Student: What is the target, and where is the binder meant to sit?

Tutor: It is a bulb-type lectin domain-containing protein from Kitasatospora, possibly just one domain. The site combines short strands with loops bearing aromatic and acidic side chains. All structures and binding outcomes here are computed, not measured.

Student: The target sequence is: MKNRIARTIRATVGVASVALAAALIPAGSASASANSFPYPNCSYDAGGFYFQHNNGVLMPGAAACTDKYELTLQNDGNLVLYNSSGSAIWSSQTWGHTPGSAFMQSDGNFVLYDNNHNALWSTSTWGNSGAWFFFQPDGNLVVYTGGNQFDPSGPIWSTGTYGK

The starting nanobody, our first template, is: QVQLVESGGGLVQAGGSLRLSCAASGRTFSIVLSGWFRQAPGKEREFVAVVSRGGSQIDYAHSVKGRFTISRDNAKNTVYLQMNSLKPEDTAVYYCAVLTLTRSGGLKSYWGQGTQVTVSS

Structure prediction before any mutation:
Amino acid sequence: MKNRIARTIRATVGVASVALAAALIPAGSASASANSFPYPNCSYDAGGFYFQHNNGVLMPGAAACTDKYELTLQNDGNLVLYNSSGSAIWSSQTWGHTPGSAFMQSDGNFVLYDNNHNALWSTSTWGNSGAWFFFQPDGNLVVYTGGNQFDPSGPIWSTGTYGK
Amino acid sequence: QVQLVESGGGLVQAGGSLRLSCAASGRTFSIVLSGWFRQAPGKEREFVAVVSRGGSQIDYAHSVKGRFTISRDNAKNTVYLQMNSLKPEDTAVYYCAVLTLTRSGGLKSYWGQGTQVTVSS
């Protein structure tokens, strides 16, 4: 049995916002620096977030945060990983689209869809049934074929962003 | 470094209860995730329960949901597994595990030595 923690990450309700060509900052509190971490309106878990088939969906506008990192599916369609300084350290480069959701499929592919169910981006990890996607507390995004959060095994894709 | 010591295992009749404890020492503030696993003879180690630091994430294996409760006492750096309505199939060595965020920004997990739980029918 897989030892993953899964949850639905609620969409962050956006105020009418103007998307900039530069990195988007999540909607922030007017009383705090826009680059302060942890960002407001983020679902927080120190242990990270995982996604497996039928468990865990990143909804449009939603953000997931650990102590030092944020993964957000922005309303511009870009899936972006930010560090605690507010720097974008990785993205799917899918801006300019209306997002649908991002989730792990039964074939082991973690896919970002637009609102018409067209694939915008994926980890290209199909053919790996049972694979799971882990947004790690160290800032790495990894697809594993086995193990659990305490002893993961079979890494087949990663951003390589740990410690950034 | 984190050291883990499990306790509270033993022999119990079906339908009974046990509470397992996992006391952590060392760099305990670095712990981001704590969990319980179990391994029956001849079987793979399996997930039982997990709790994140601060208690915001709690999850259970389907086979124990509703019967087992994981909890955390931050003052004692101890994670508990309350096991109620025990069944013979719960017989296993139970292991505590923690995931830590290292000073270099990486991850490291630590495991206890295990405590035996035996449920007689």
């Amino acid at each position: 049995m897989k030892n993953r923690i899964a949850r639905t990450i609620r969409a962050t309700v956006g105020v009418a916002s103007v998307a900039l060509a530069a990195a988007l900052i999540p909607a922030g509190s007017a009383s705090a620096s826009a680059n302060s971490f942890p960002y407001p309106n983020c679902s927080y878990d120190a242990g990270g977030f995982y996604f497996q088939h039928n468990n865990g969906v990143l909804m449009p506008g939603a953000a997931a945060c650990t102590d030092k990192y944020e993964l957000t599916l922005q309303n511009d369609g870009n899936l972006v990983l930010y560090n605690s300084s507010g720097s974008a350290i990785w993205s799917s480069q899918t801006w300019g689209h209306t997002p649908g959701s991002a989730f792990m499929q039964s074939d082991g592919n973690f896919v970002l869809y637009d609102n018409n169910h067209n694939a915008l981006w994926s980890t290209s990890t199909w053919g790996n049934s049972g694979a799971w996607f882990f947004f790690q507390p160290d800032g790495n995004l990894v697809v594993y074929t086995g193990g659990n959060q305490f002893d993961p095994s079979g890494p087949i894709w990663s951003t390589g962003t740990y410690g950034k | 470094q984190v050291q883990l010591v499990e306790s509270g295992g033993g022999l119990v009749q079906a339908g009974g209860s046990l509470r397992l404890s996992c006391a952590a020492s060392g760099r305990t503030f670095s712990i981001v995730l704590s969990g319980w696993f179990r391994q029956a003879p001849g079987k793979e180690r399996e997930f039982v329960a997990v709790v994140s630091r601060g208690g915001s994430q709690i999850d259970y294996a389907h086979s124990v949901k509703g019967r087992f409760t994981i909890s955390r006492d931050n003052a004692k750096n101890t994670v508990y597994l309350q096991m109620n309505s025990l069944k013979p199939e719960d017989t296993a060595v139970y292991y505590c595990a923690v995931l830590t965020l290292t000073r270099s920004g990486g991850l490291k997990s630590y495991w206890g030595q295990g405590t035996q739980v035996t449920v007689s029918s």

Tutor: Numbering runs sequentially along each chain, without an antibody scheme. Changes are always in the binder.

Student: The first mutant has Arg53 to Glu in CDR2 and Gly105 to Leu in CDR3. Arg53 hydrogen-bonds to target Tyr44, rests on Ala46 and forms a salt bridge with Asp67; Gly105 grazes target Asp138 and Gly163. Does affinity improve?

Tutor: No, predicted affinity drops sharply. The binder shifts, Glu53 keeps only target Ala46, and Leu105 finds no stable partner. An acid facing target Asp67 may be repelled, though either change could be responsible.

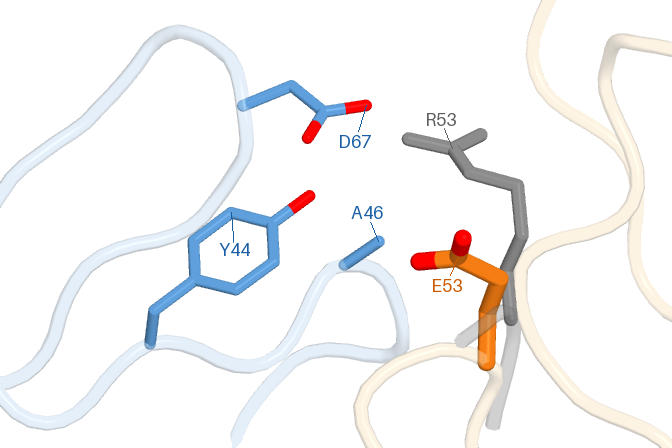
Arg53 to Glu beside target Tyr44, Ala46 and Asp67, with the old side chain gray, the new one orange and target residues blue. Throughout, dashed lines are the polar contacts of just the one model drawn; some don't hold up in repeat predictions, and the text doesn't count them.

Student: Ser52 hydrogen-bonds to target Asp45. Leu99 and Ser109 lie against target Phe150, with Ser109 also bonding to its backbone. Which way does affinity move with Ser52 to Asn, Leu99 to Val, Gly105 to Phe and Ser109 to Thr?

Tutor: Steeply downward, in the prediction. No reliable binding arrangement emerges, so contacts cannot tell us which change matters.

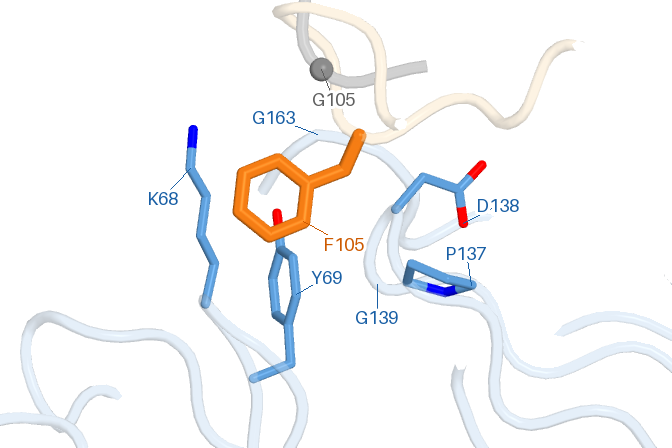
Gly105 to Phe, overlaid on the template's pose near target Lys68, Asp138 and Gly163.

Student: Leu107 lies against target Gln136, Pro137 and Asp138. Does pairing Leu107 to Asn with Ser52 to Gly gain or lose affinity?

Tutor: It loses predicted affinity. Asn107 bonds to the backbone of target Asp138 but leaves Gln136 and Pro137, while Gly52 has no hydroxyl for target Asp45. The new polar contact apparently cannot repay those losses.

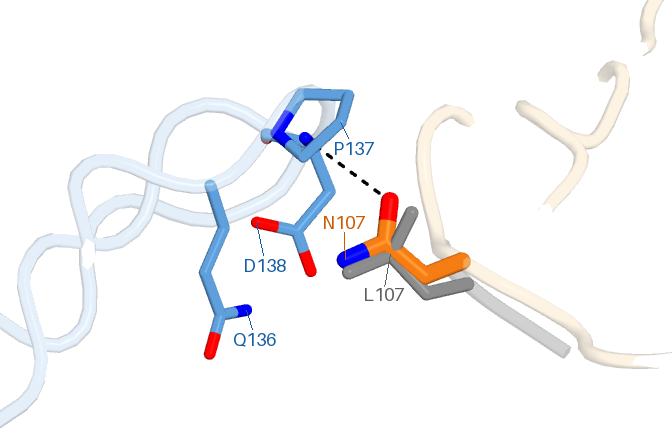
Leu107 to Asn beside target Gln136, Pro137 and Asp138.

Student: Is the target held less tightly after Gly105 to Ala and Leu107 to Tyr, both near target Asp138?

Tutor: Yes, far less tightly by prediction, with no dependable pose. Tyrosine may be too bulky, or the loop may need glycine's flexibility.

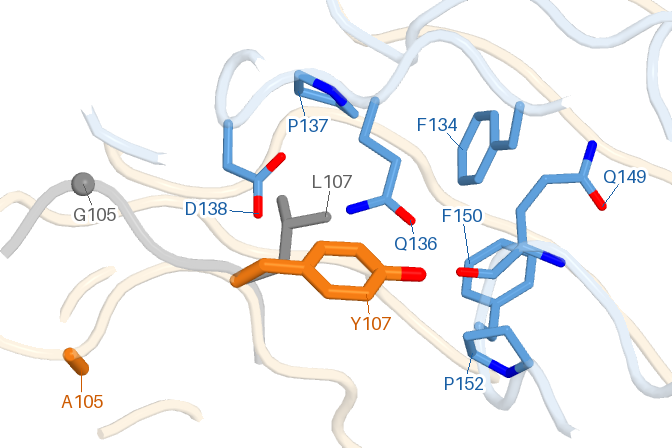
Leu107 to Tyr and Gly105 to Ala, overlaid on the template's pose near target Gln136, Pro137 and Asp138.

Student: Ser34 in CDR1 skims target Phe150, the residue Ser109 grips. Do Ser34 to Ala and Ser109 to Thr improve affinity?

Tutor: Yes, predicted affinity improves, and this becomes the template. Thr109 preserves the backbone bond and packing, Ala34 still only skims the ring, and binder Trp111 loses contact with it. Threonine favors extended backbones, which might help, but the contacts don't explain the gain.

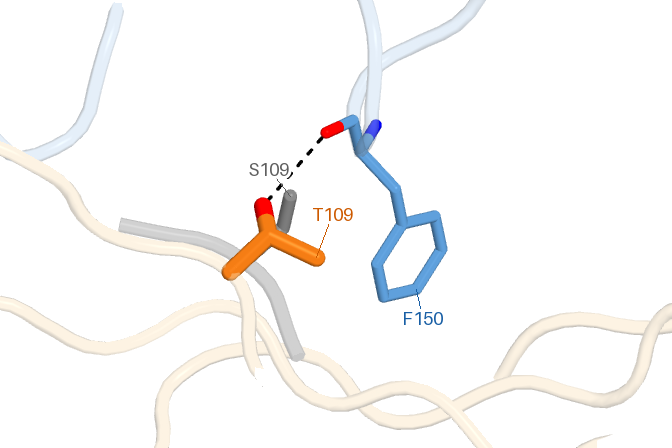
Ser109 to Thr against target Phe150.

Student: In CDR3, Arg103 has no lasting target contact and Gly106 brushes target Asp138. Where does affinity go with Arg103 to Asp and Gly106 to Arg?

Tutor: Upward, as modelled, so both carry forward. The binder repositions, yet neither new residue holds the target. Any benefit is presumably indirect, perhaps through loop shape or charge placement.

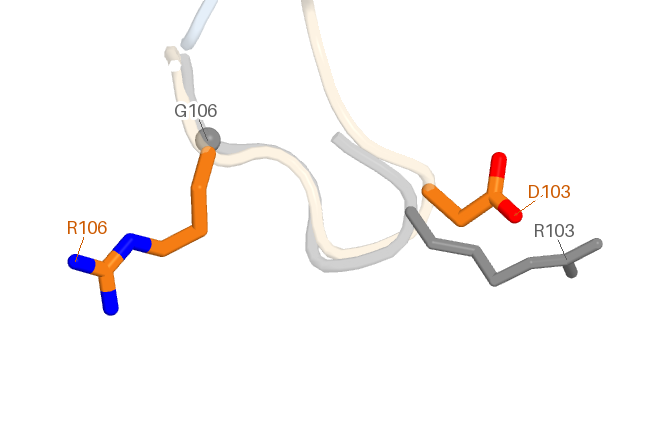
Arg103 to Asp and Gly106 to Arg, with the old binder overlaid on the new pose and no target residue near enough to draw.

Student: Ser52 still bonds to target Asp45, and Gly105 grazes Asp138. Is affinity gained or lost with Ser52 to Thr and Gly105 to Glu?

Tutor: Much of the predicted affinity is lost. In a shifted pose, Glu105 makes a salt bridge with target Lys68, bonds to Tyr69 and touches Gly163. Thr52 meets target Asp45 without a hydrogen bond. Attractive new contacts may not compensate for losing that bond or the glycine.

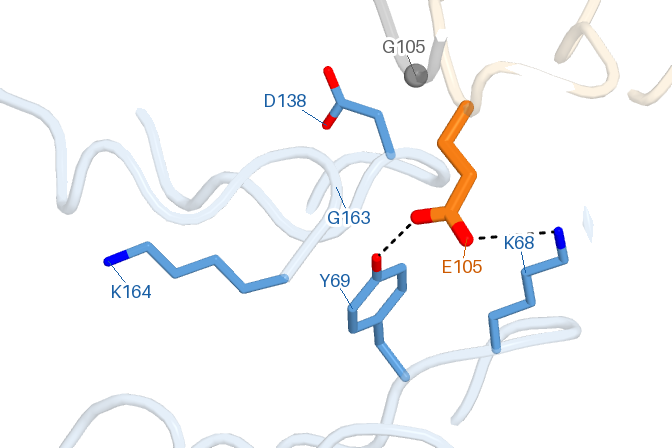
Gly105 to Glu among target Lys68, Tyr69, Asp138 and Gly163.

Student: Take Phe29 to Asp, Ala34 back to Ser, Ser56 to Thr and Thr102 to Asp. Phe29 and Thr102 have no regular target partners, Ala34 skims target Phe150, and Ser56 brushes Tyr44 and Asp45. Is binding less tight?

Tutor: No, it is predicted to be tighter, making this the template. Thr56 bonds to target Asp45 through side chain and backbone, and binder Gly54 adds a backbone bond. As the pose shifts, binder Val32 reaches target Phe134 and binder Leu33 reaches target Tyr50, while binder Arg53 loses its salt bridge. The new aspartates make no steady contact, and Ser34 remains marginal. Better cradling of target Asp45 is a plausible cause, but no change is isolated.

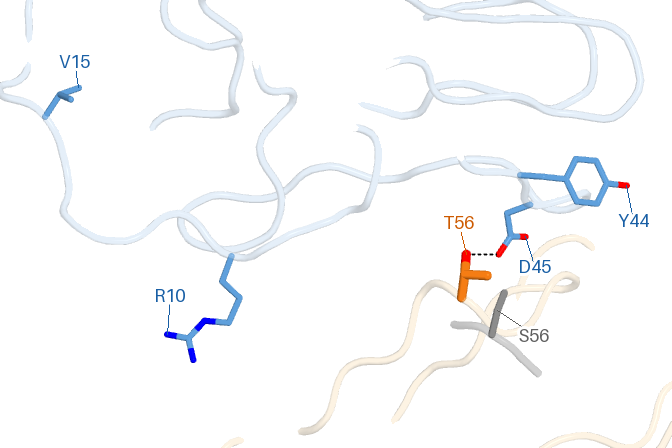
Ser56 to Thr near target Tyr44 and Asp45.

Student: Gly55 and Ile58 lightly touch target Asp45 and Tyr50, respectively. Do Gly55 to Ser and Ile58 to Leu improve affinity?

Tutor: No, predicted affinity is about steady, and the template stays. Both positions remain peripheral, probably explaining their tolerance. Binder Asp59 loses its bond to target Tyr50, while binder Leu107 trades target Phe134 for Trp132.

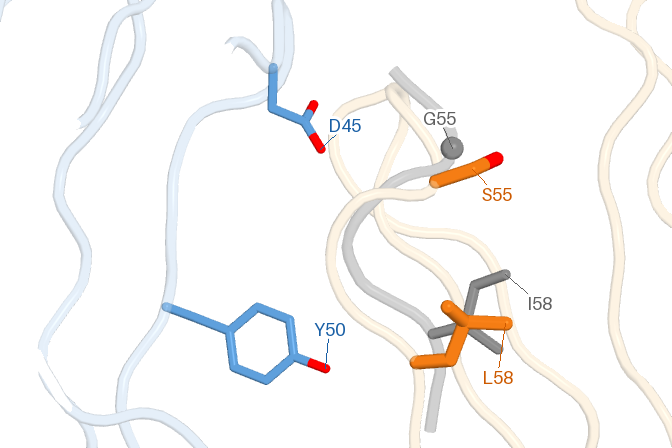
Ile58 to Leu and Gly55 to Ser near target Asp45 and Tyr50.

Student: Leu99 now nestles against target Phe150 and Pro152, and Gly105 grazes Gln136 and Asp138. Which direction does affinity take with Leu99 to Asn and Gly105 to Glu?

Tutor: Far downward, computationally, with no trustworthy pose. A polar amide probably suits those rings poorly, though the glycine replacement confounds the comparison.

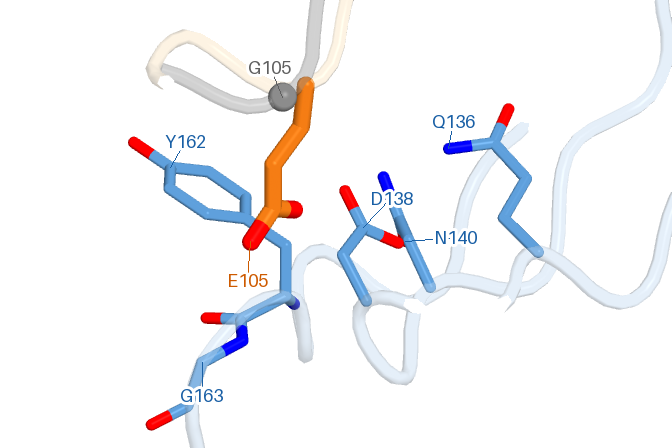
Gly105 to Glu, overlaid on the template's pose near target Gln136, Asp138 and Tyr162.

Student: Ile58 skims target Tyr50, and Thr109 packs and bonds with target Phe150. Do Ile58 to Asn and Thr109 to Ser gain or lose affinity?

Tutor: Neither; expected affinity is roughly conserved, and the template stands. Ser109 keeps the same contacts, suggesting that either small hydroxyl residue serves. Asn58 stays peripheral. Binder Trp111 regains target Phe150, and binder Asp59 loses its bonds to target Tyr50 and Asn55 without evident net cost.

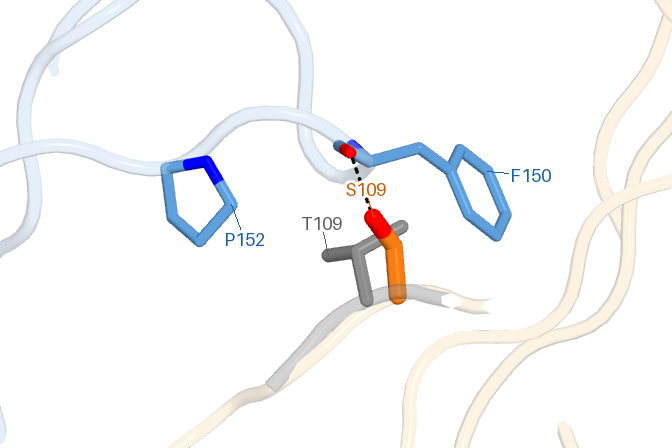
Thr109 to Ser beside target Phe150 and Pro152.

Student: Leu101 covers target Gln136, Pro137 and Asp138, a stretch Gly105 just brushes. Is binding less tight after Leu101 to Pro and Gly105 to Tyr?

Tutor: Yes, the modelled binding is much weaker. Tyr105 leans on target Lys68 and Asp138, but Pro101 disengages, and the shifted CDR1 leaves target Phe134 and Tyr50. Proline and the loss of glycine could each distort CDR3.

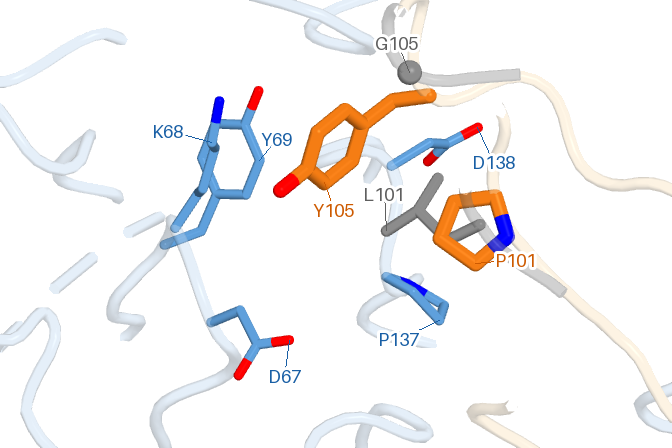
Gly105 to Tyr and Leu101 to Pro near target Lys68, Pro137 and Asp138, with the old binder overlaid on the new pose.

Student: Leu107 now sits against target Phe134, Tyr144 and Pro152, while Ser52 bonds to Asp45. Do Ser52 to Gly and Leu107 to Thr improve affinity?

Tutor: No, predicted affinity falls greatly. Gly52 loses the bond, Thr107 has no stable contact, and the binder shifts. Threonine is probably too short and polar for that hydrophobic patch, though Gly52 may share the blame.

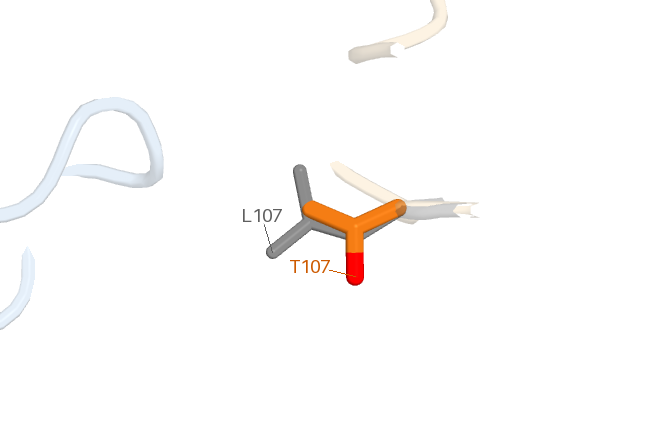
Leu107 to Thr, with the old binder overlaid on the new pose and no target residue within drawing range.

Student: Gly35 grazes target Phe150, and Ala97 presses against it. Which way does affinity go with Gly35 to Met and Ala97 to Leu?

Tutor: Sharply down in the model, which finds no convincing pose. These small residues likely leave room for the target's ring, and larger ones would fill it.

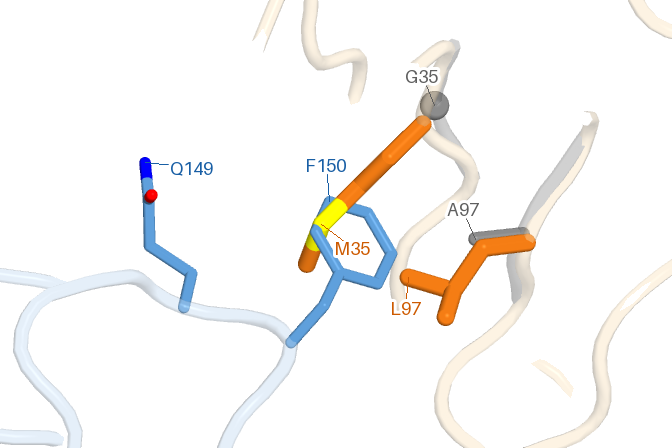
Gly35 to Met and Ala97 to Leu, overlaid on the template's pose beside target Gln149 and Phe150.

Student: Val98 lightly touches target Phe150, and Leu107 occupies its hydrophobic patch. Is affinity gained or lost with Val98 to Pro and Leu107 to Gly?

Tutor: The predicted loss is large, and the pose is uncertain. Glycine removes the packing side chain, while proline may disrupt the strand entering CDR3.

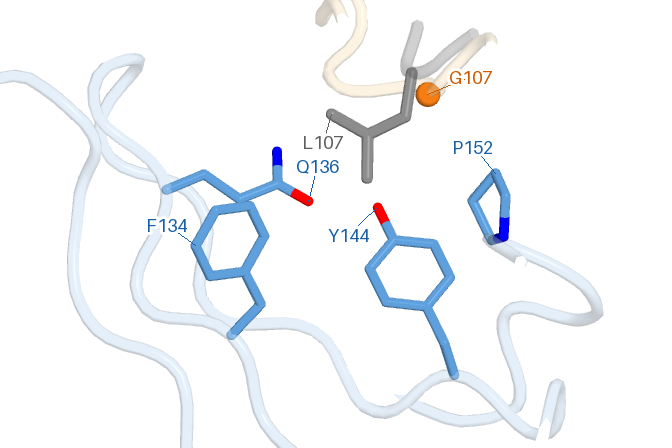
Leu107 to Gly, overlaid on the template's pose near target Phe134, Tyr144 and Pro152.

Student: Which design is best overall?

Tutor: The template from the eighth mutant, with a confidently modelled interface and far better predicted binding than the start. It carries Phe29 to Asp, Ser56 to Thr, Thr102 to Asp, Arg103 to Asp, Gly106 to Arg and Ser109 to Thr.

Its sequence is: QVQLVESGGGLVQAGGSLRLSCAASGRTDSIVLSGWFRQAPGKEREFVAVVSRGGTQIDYAHSVKGRFTISRDNAKNTVYLQMNSLKPEDTAVYYCAVLTLDDSGRLKTYWGQGTQVTVSS

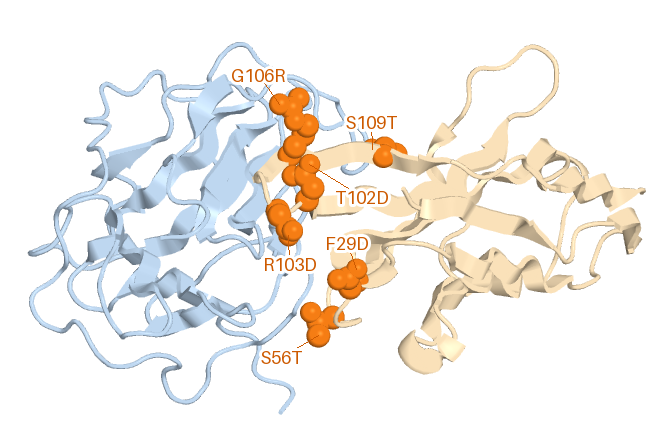
The final complex, with the target pale blue, the binder pale orange and side chains differing from the start as orange spheres.

Student: So what does this target want from a binder?

Tutor: The predictions favor a hydrophobic pocket for target Phe150, lined by binder Leu33, Phe37, Val50, Ala97 and Leu99, with serine or threonine at 109 bonding to the target backbone. They favor hydrogen-bond donors around target Asp45, from binder Ser52, Thr56 and the Gly54 backbone. Leucines suit binder 101, along target Gln136 to Asp138, and 107, against target Phe134, Tyr144 and Pro152. Binder positions 55 and 58 look tolerant.

They disfavor bulk at binder 35 and 97, proline at 98 or 101, and replacing Ser52, Leu99 or Leu107. Every mutant lacking Gly105 also fares far worse, although it hardly touches the target. Because changes always come in groups, each of these preferences remains an inference.